The target was a Uma2 family endonuclease from Hyphomicrobiales, a protein with the restriction endonuclease fold.

Target sequence: MNAPAKAAGQIGSGLWTADQFLEFYMSRPDEERWQLVDGLAMMMVSPTRPHQKIAKNLIFLLEPCLLEARSDLETLWEMGVRVPGISDFNPQPDLLVVEADASFERYADRFFLAAEILSPSNPTEMISRKIELYQRHPDNLYCLTIAQDEVRVRLWARETDWQMTELTSLDDKLRLPAFGFDVKLSEIYRGTSLAA

Starting nanobody sequence: EVQLVESGGGLVQAGGSLRLSCAASGRTDFIVIMGWFRQAPGKERTFVARIYLASGRTYYADSVKGRFTISRDNAKNTVYLQMNSLKPEDTAIYYCAAAALSSSTKSSIYWGQGTQVTVSS

This is the structural model for those sequences.
Amino acid sequence: MNAPAKAAGQIGSGLWTADQFLEFYMSRPDEERWQLVDGLAMMMVSPTRPHQKIAKNLIFLLEPCLLEARSDLETLWEMGVRVPGISDFNPQPDLLVVEADASFERYADRFFLAAEILSPSNPTEMISRKIELYQRHPDNLYCLTIAQDEVRVRLWARETDWQMTELTSLDDKLRLPAFGFDVKLSEIYRGTSLAA
Amino acid sequence: EVQLVESGGGLVQAGGSLRLSCAASGRTDFIVIMGWFRQAPGKERTFVARIYLASGRTYYADSVKGRFTISRDNAKNTVYLQMNSLKPEDTAIYYCAAAALSSSTKSSIYWGQGTQVTVSS
């Protein structure tokens, strides 16, 4: 796989379909995680400790809310997604909300939230593109980005016609009304240096 | 990493009960889900029950609904499987499993060594 060596950690020339990508991905060792954005396969980096703490906090805050407000839904992680009608897109969001008791699928084709915990190694353009395309999923209600190097959470919600809301204070509240979720950013950042 | 230790297996008559325990140690603060799988002689490992540690939400295989109950004690990092109205077809090695957030590129599913349950007719 040498063509992507010139574009660090990328494979393909923007022509891969999600099905071609999945066949490639299934051939890779279990420790490699890959995603496909705009037809380019990109290997994902290992999560940092702040990334892991934020992901854990989000799951633990969301799950009780989902059980109460939308028990037909649950959190999911480490799963690729697809959006109907987009054949060159098979990303791996950091956190999802999906139908409860999901089968053992290779990817989720229905989701109700997609969240990205931002890494310095991810290009800003790629993250923006993922967020844009997540909005095109007919069932999706929320997109989130959560910075790990500063207090910053961005929310896009279907109910606001996908208008971005930015939260930058630990006392600001992230509200996801469809899930009965209403928490301070301090809860999301708990256990990181940003919450100290 | 995560280590899982099962206990409580054994020989029991049909209609009887057993309670399995699974204690987690190591990197336990990143465990999201714990559960039980079983493997009957000559068959593939199959799902039995799981519990989300944050919410207490539970799921059961159809074959055990109403007979088995999974529960958790988060303070002890332990999950339990109460097995009632046992049938000979419940005979299997029961494995504890934990799903955790990834700390690297490796899989975050951890397995115990298994404990034998034998239900005699």

The site combined a target helix running from Gln52 through Ile59 and Phe60 to Glu63, the strand residues Glu74 and Trp77, and nearby acidic loops. Numbering was sequential along each chain and followed no antibody scheme. All structures and outcomes here were computed, and none was measured in an experiment.

The first mutant carried Phe30Glu, Val32Leu and Lys106Arg. In CDR1, Phe30 had rested against target Gln52, Lys53 and Lys56, and Val32 against Ile59 and Trp77. Lys106 in CDR3 had grazed target Glu31. The mutant was a much poorer predicted binder than the start. It had no reliable pose, perhaps because CDR1 packing was disrupted.

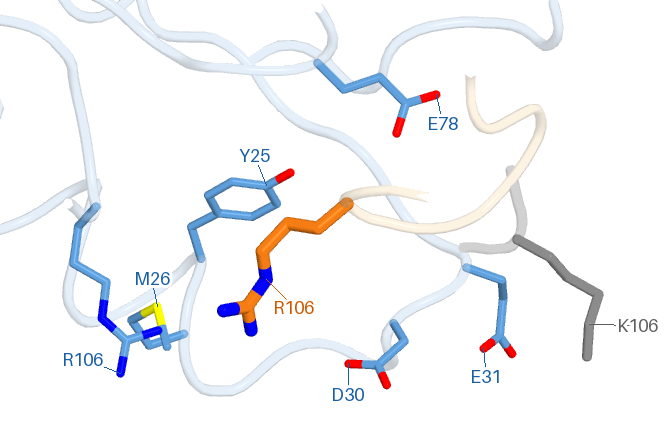
Lys106Arg, overlaid on the earlier pose, is shown with the old side chain gray, the new one orange and target residues, including Tyr25, Asp30 and Glu31, blue. In every panel, a dashed line is a polar contact in that particular model; some don't hold up in repeat predictions, and the text doesn't count them.

Next came Phe30Tyr, at the same helix contact, and Ser104Trp, where the CDR3 serine had brushed target Arg33, Ser46 and Pro47. The pair was predicted to be strongly damaging. Trp104 packed on target Arg33 and Met44 through Pro47, but Tyr30 kept only Gln52, and binder Ser102 lost its backbone hydrogen bond to target Glu78. The bulky indole may have displaced its own loop.

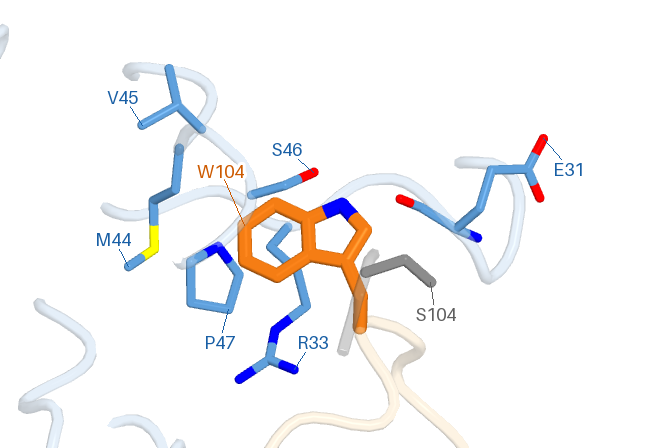
Ser104Trp is shown with target Glu31, Arg33 and Met44 through Pro47.

Tyr59Trp, Ser102Arg and Ser104Thr followed. Tyr59 in CDR2 had hydrogen-bonded to target Glu74 and Ser102 to Glu78, while Ser104 made little contact. This was a poorer predicted binder. Trp59 still packed on target Ala100 and Asp101 but lacked the Glu74 bond. Arg102 formed a salt bridge with target Glu78, possibly offset by repulsion from nearby Arg33.

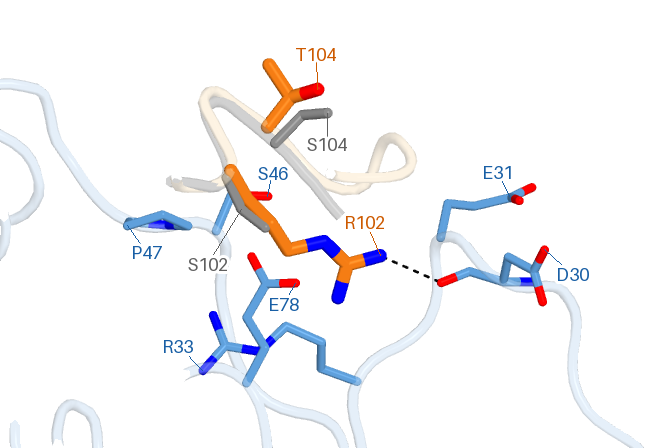
Ser102Arg and Ser104Thr are shown with target Asp30, Arg33, Pro47 and Glu78.

Ala54Met and Thr105Tyr replaced a CDR2 alanine lying against target Phe60 and a CDR3 threonine bonded to the backbone of target Glu31. The result was a much poorer predicted binder. It could not be placed with confidence, and either larger side chain might have crowded the interface.

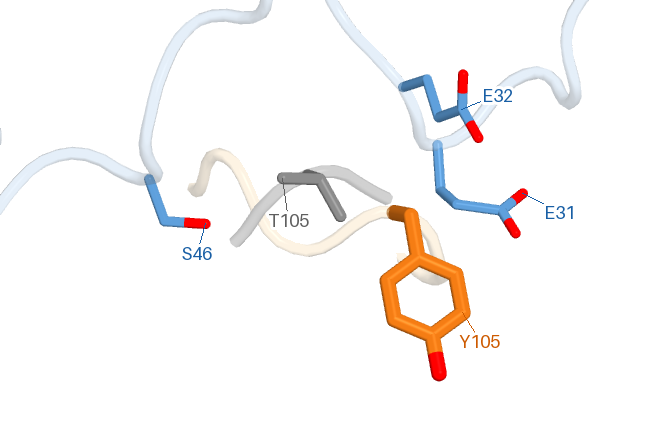
Thr105Tyr is shown with target Glu31, Glu32 and Ser46.

Val32Ile, Tyr52Leu and Ser102Thr were also made on the starting design. Val32 had touched target Ile59 and Trp77, Tyr52 in CDR2 had packed on Glu63 and bonded to Glu74, and Ser102 had bonded to Glu78. Together they were predicted to be severely damaging. No dependable pose remained to show which substitution mattered.

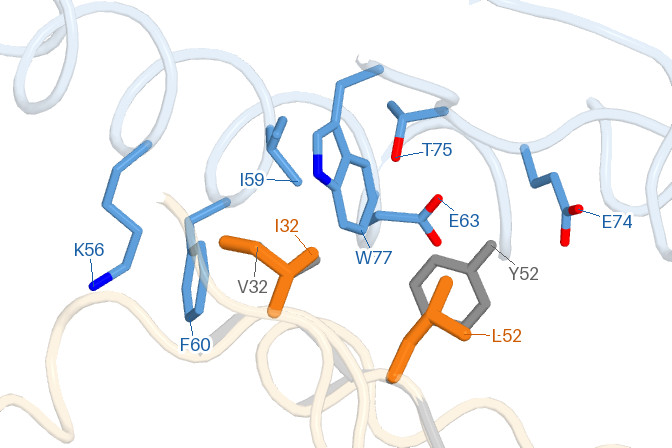
Val32Ile and Tyr52Leu are overlaid on the earlier pose beside target Ile59, Glu63, Glu74 and Trp77.

Ile33Thr and Tyr52Ser changed a CDR1 residue that packed on target Trp77 and the tyrosine bonded to target Glu74. This mutant was a better predicted binder and became the running best. Both new side chains made only faint contact. Binder Arg50 switched its salt bridge from target Asp101 to Glu74, and framework Phe37 and Phe47 met target Phe104 and Ala102, although polar contacts with target Glu63 were lost. The smaller residues may have let the nanobody resettle, with arginine replacing tyrosine as the partner of Glu74.

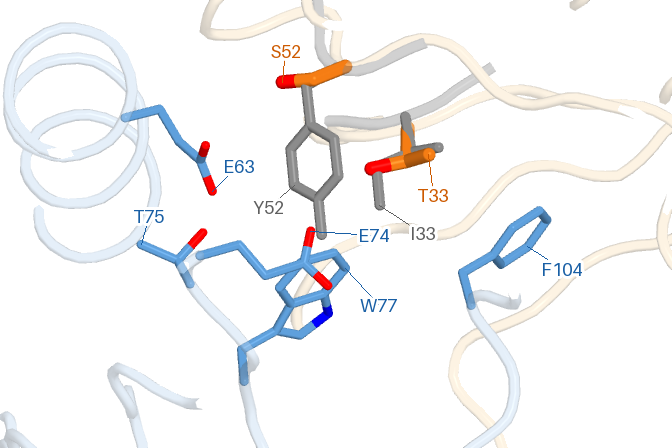
Tyr52Ser and Ile33Thr are shown with target Glu63, Glu74, Trp77 and Phe104.

On that background, CDR3 received Leu101Tyr, Ser104Pro and Ile109Gln. Leu101 had packed on target Ala55, Lys56, Ile59 and Trp77, Ser104 had skimmed Asp30 through Arg33, and Ile109 had touched Phe104. The set was predicted to be advantageous, and all three joined the running best. Tyr101 packed among target His51, Gln52, Ala55, Trp77 and Glu78, and hydrogen-bonded to His51 and the Asp94 backbone. Pro104 and Gln109 made little or no contact. A ring tipped with a hydroxyl plausibly suited this partly polar pocket, though the tyrosine was not tested alone.

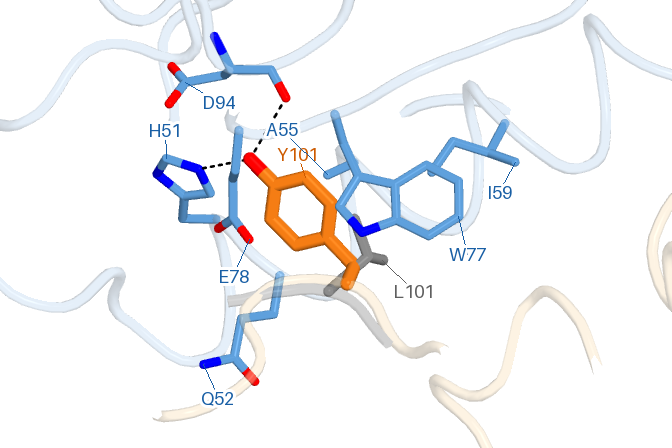
Leu101Tyr is shown with target His51, Gln52, Ala55, Trp77 and Asp94.

The next mutant combined Arg27His, Leu53Trp and Ala54Met. Arg27 in CDR1 had bonded to target Gln52, while Leu53 and Ala54 both lay against target Phe60. It was a much poorer predicted binder than the running best. No convincing pose emerged, possibly because there was too little room around Phe60.

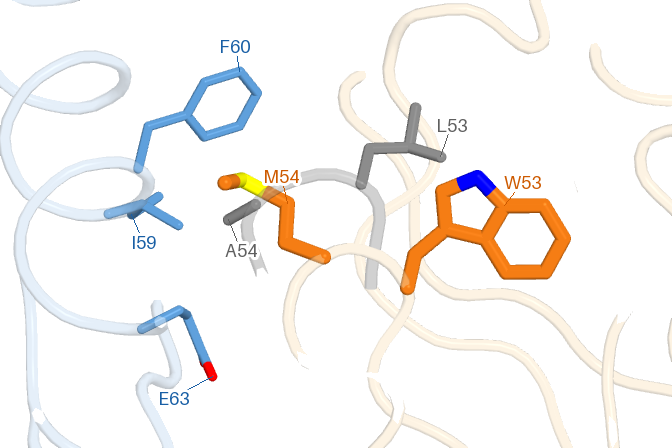
Ala54Met and Leu53Trp are shown with target Ile59, Phe60 and Glu63.

Asp29Asn, Tyr101Asp and Ser103Trp altered a CDR1 residue whose backbone bonded to target Lys56, the pocket tyrosine, and a serine just reaching target Arg33 and Glu78. They were predicted to be strongly damaging. The pose shifted, with Asn29 keeping its bond and Trp103 finding no steady partner. Asp101 lost the pocket hydrogen bonds and sat near target Glu78, where like charges probably repelled.

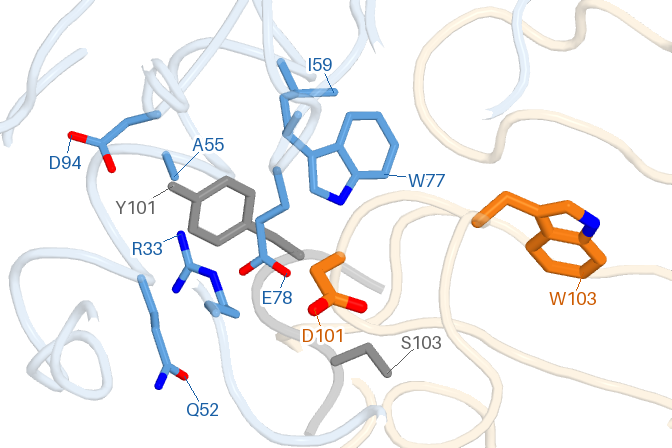
Tyr101Asp and Ser103Trp are shown with target Arg33, Trp77, Glu78 and Asp94.

Ala100Val and Lys106His were then tried in CDR3. The Ala100 backbone had bonded to target Trp77. Lys106 by now packed on target Tyr25 and Asp30 and bonded to the backbones of Arg28, Pro29 and Glu32. The mutant was a much poorer predicted binder. Val100 preserved its bond, but His106 had no lasting contact, suggesting that this loop needed lysine's reach and charged tip.

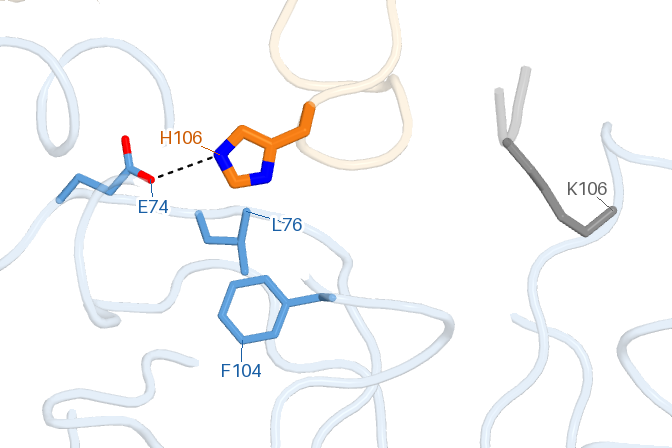
Lys106His is shown with the old binder laid onto the new pose, beside target Glu74, Leu76 and Phe104.

Ala54Pro, Arg57Trp and Thr105Ile came next. Ala54 had touched target Phe60 and Glu63, Arg57 in CDR2 had bonded to the Ser71 and Leu73 backbones, and Thr105 had contacted Asp30 and Arg33. The combination was predicted to be severely damaging. Its pose was uncertain. Proline may have distorted CDR2, and tryptophan was unlikely to reproduce arginine's hydrogen bonds.

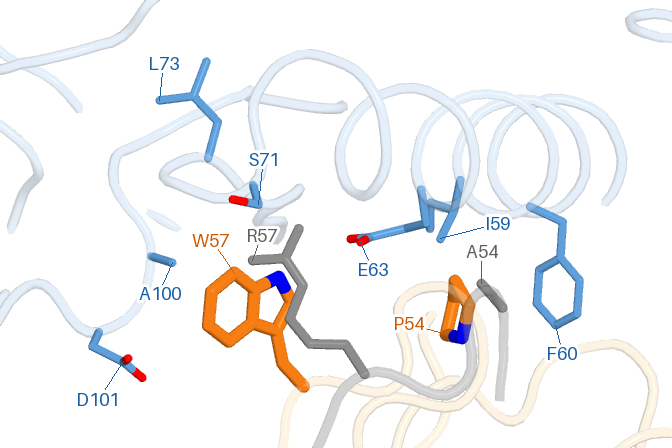
Arg57Trp and Ala54Pro are shown with target Phe60, Glu63, Ser71 and Leu73.

Arg27Pro and Tyr59Asp replaced the hydrogen-bond partners of target Gln52 and Glu74, respectively. This made a poorer predicted binder. Pro27 had no steady contact, and Asp59 brought a negative charge close to target Glu74 and Asp101, probably a mismatch for that acidic patch.

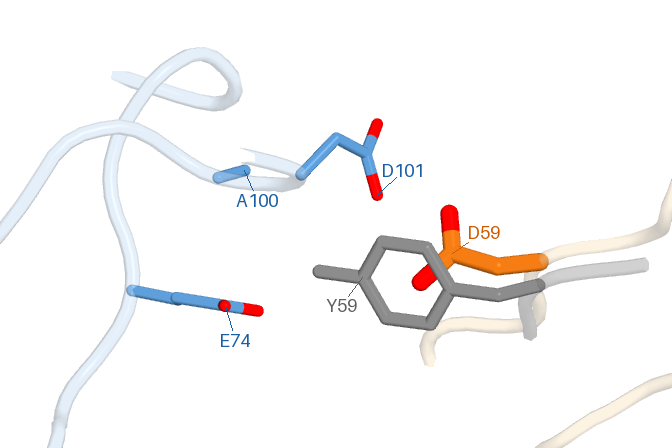
Tyr59Asp is shown with target Glu74, Ala100 and Asp101.

Tyr59Phe, Tyr101Asn and Pro104Val changed the tyrosines bonded to target Glu74 and His51 and a proline grazing target Glu31. They were predicted to be damaging. Phe59 packed on target Ala100 and Asp101 but had no hydroxyl for Glu74. Asn101 reached only target Gln52 and Lys56, and Val104 met Pro47. These contacts apparently did not make up for those of the tyrosines.

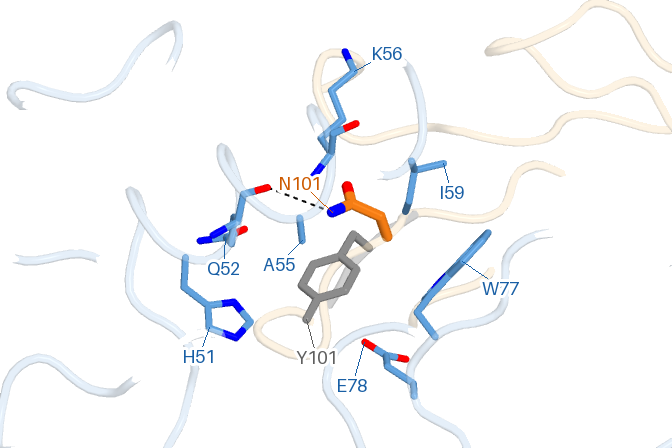
Tyr101Asn is shown with target His51, Gln52, Lys56 and Trp77.

Arg50Gln, Arg57Phe and Tyr59Phe all fell in CDR2, where Arg50 and Tyr59 had engaged target Glu74 and Arg57 the backbones of Ser71 and Leu73. A much poorer predicted binder resulted. It lacked a trustworthy pose, plausibly because two positive charges and several hydrogen bonds were removed opposite an acidic surface.

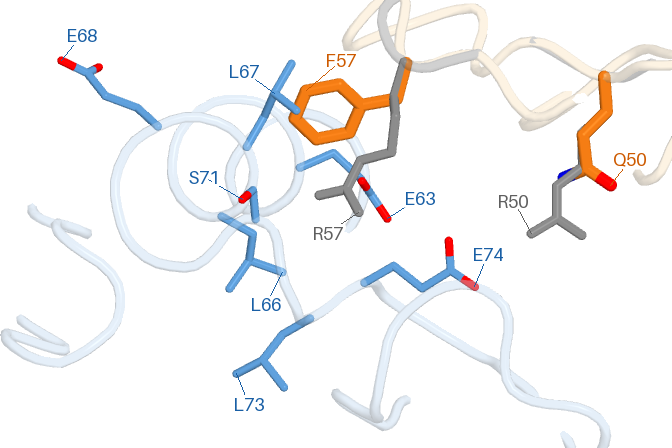
Arg57Phe and Arg50Gln are overlaid on the earlier pose beside target Leu67, Ser71, Leu73 and Glu74.

Ala54Glu and Lys106Trp exchanged the alanine beside target Phe60 and Glu63 and the lysine holding the target loop around Asp30. The pair was predicted to be strongly damaging. With no reliable pose, repulsion from Glu63 and loss of the lysine's bonds remained only possible explanations.

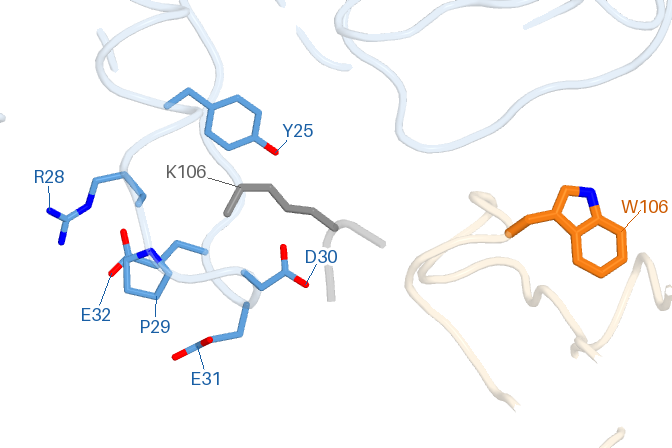
Lys106Trp is overlaid on the earlier pose beside target Tyr25 and Arg28 through Glu32.

Ser55Pro and Ser102Ala removed two serines. Ser55 in CDR2 had packed on target Glu63 and Pro64, while Ser102 had touched Pro47 and Gln52 and bonded through its backbone to Glu78. This was a much poorer predicted binder. Its placement was unresolved, so contacts could not explain the loss.

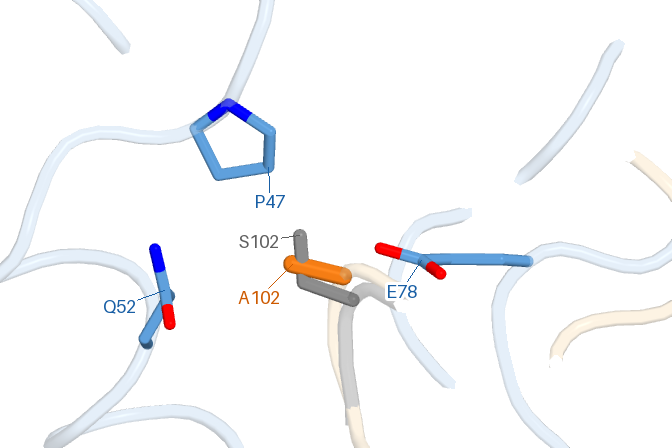
Ser102Ala is shown with target Pro47, Gln52 and Glu78.

The overall best design carried Ile33Thr, Tyr52Ser, Leu101Tyr, Ser104Pro and Ile109Gln. It was a better predicted binder than the start and had a confidently modelled interface.

Final sequence: EVQLVESGGGLVQAGGSLRLSCAASGRTDFIVTMGWFRQAPGKERTFVARISLASGRTYYADSVKGRFTISRDNAKNTVYLQMNSLKPEDTAIYYCAAAAYSSPTKSSQYWGQGTQVTVSS

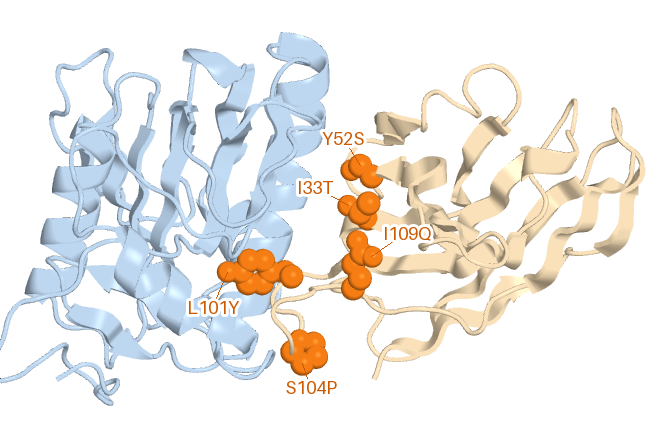
The final complex is shown with the target pale blue, the binder pale orange and the side chains that differ from the start as orange spheres.

In CDR3, the predictions favored tyrosine at binder position 101, packed against target Trp77 and bonded to His51 and Asp94, and lysine at 106, reaching the target backbone from Arg28 to Glu32. In CDR2 they favored hydrogen-bond donors: Arg50 and Tyr59 for target Glu74, and Arg57 for the Ser71 and Leu73 backbones. Small polar residues at binder positions 33 and 52 were favored as a pair, alongside the existing Val32 against target Ile59 and Trp77 and the compact Ala54, Ser55 and Ser102.

The predictions disfavored mutants with acidic residues at binder positions 59 or 101, aromatic replacements for Arg57 or Lys106, larger residues at 54, or proline at 54 or 55. Because every mutant combined substitutions, these preferences for individual positions remained inferences.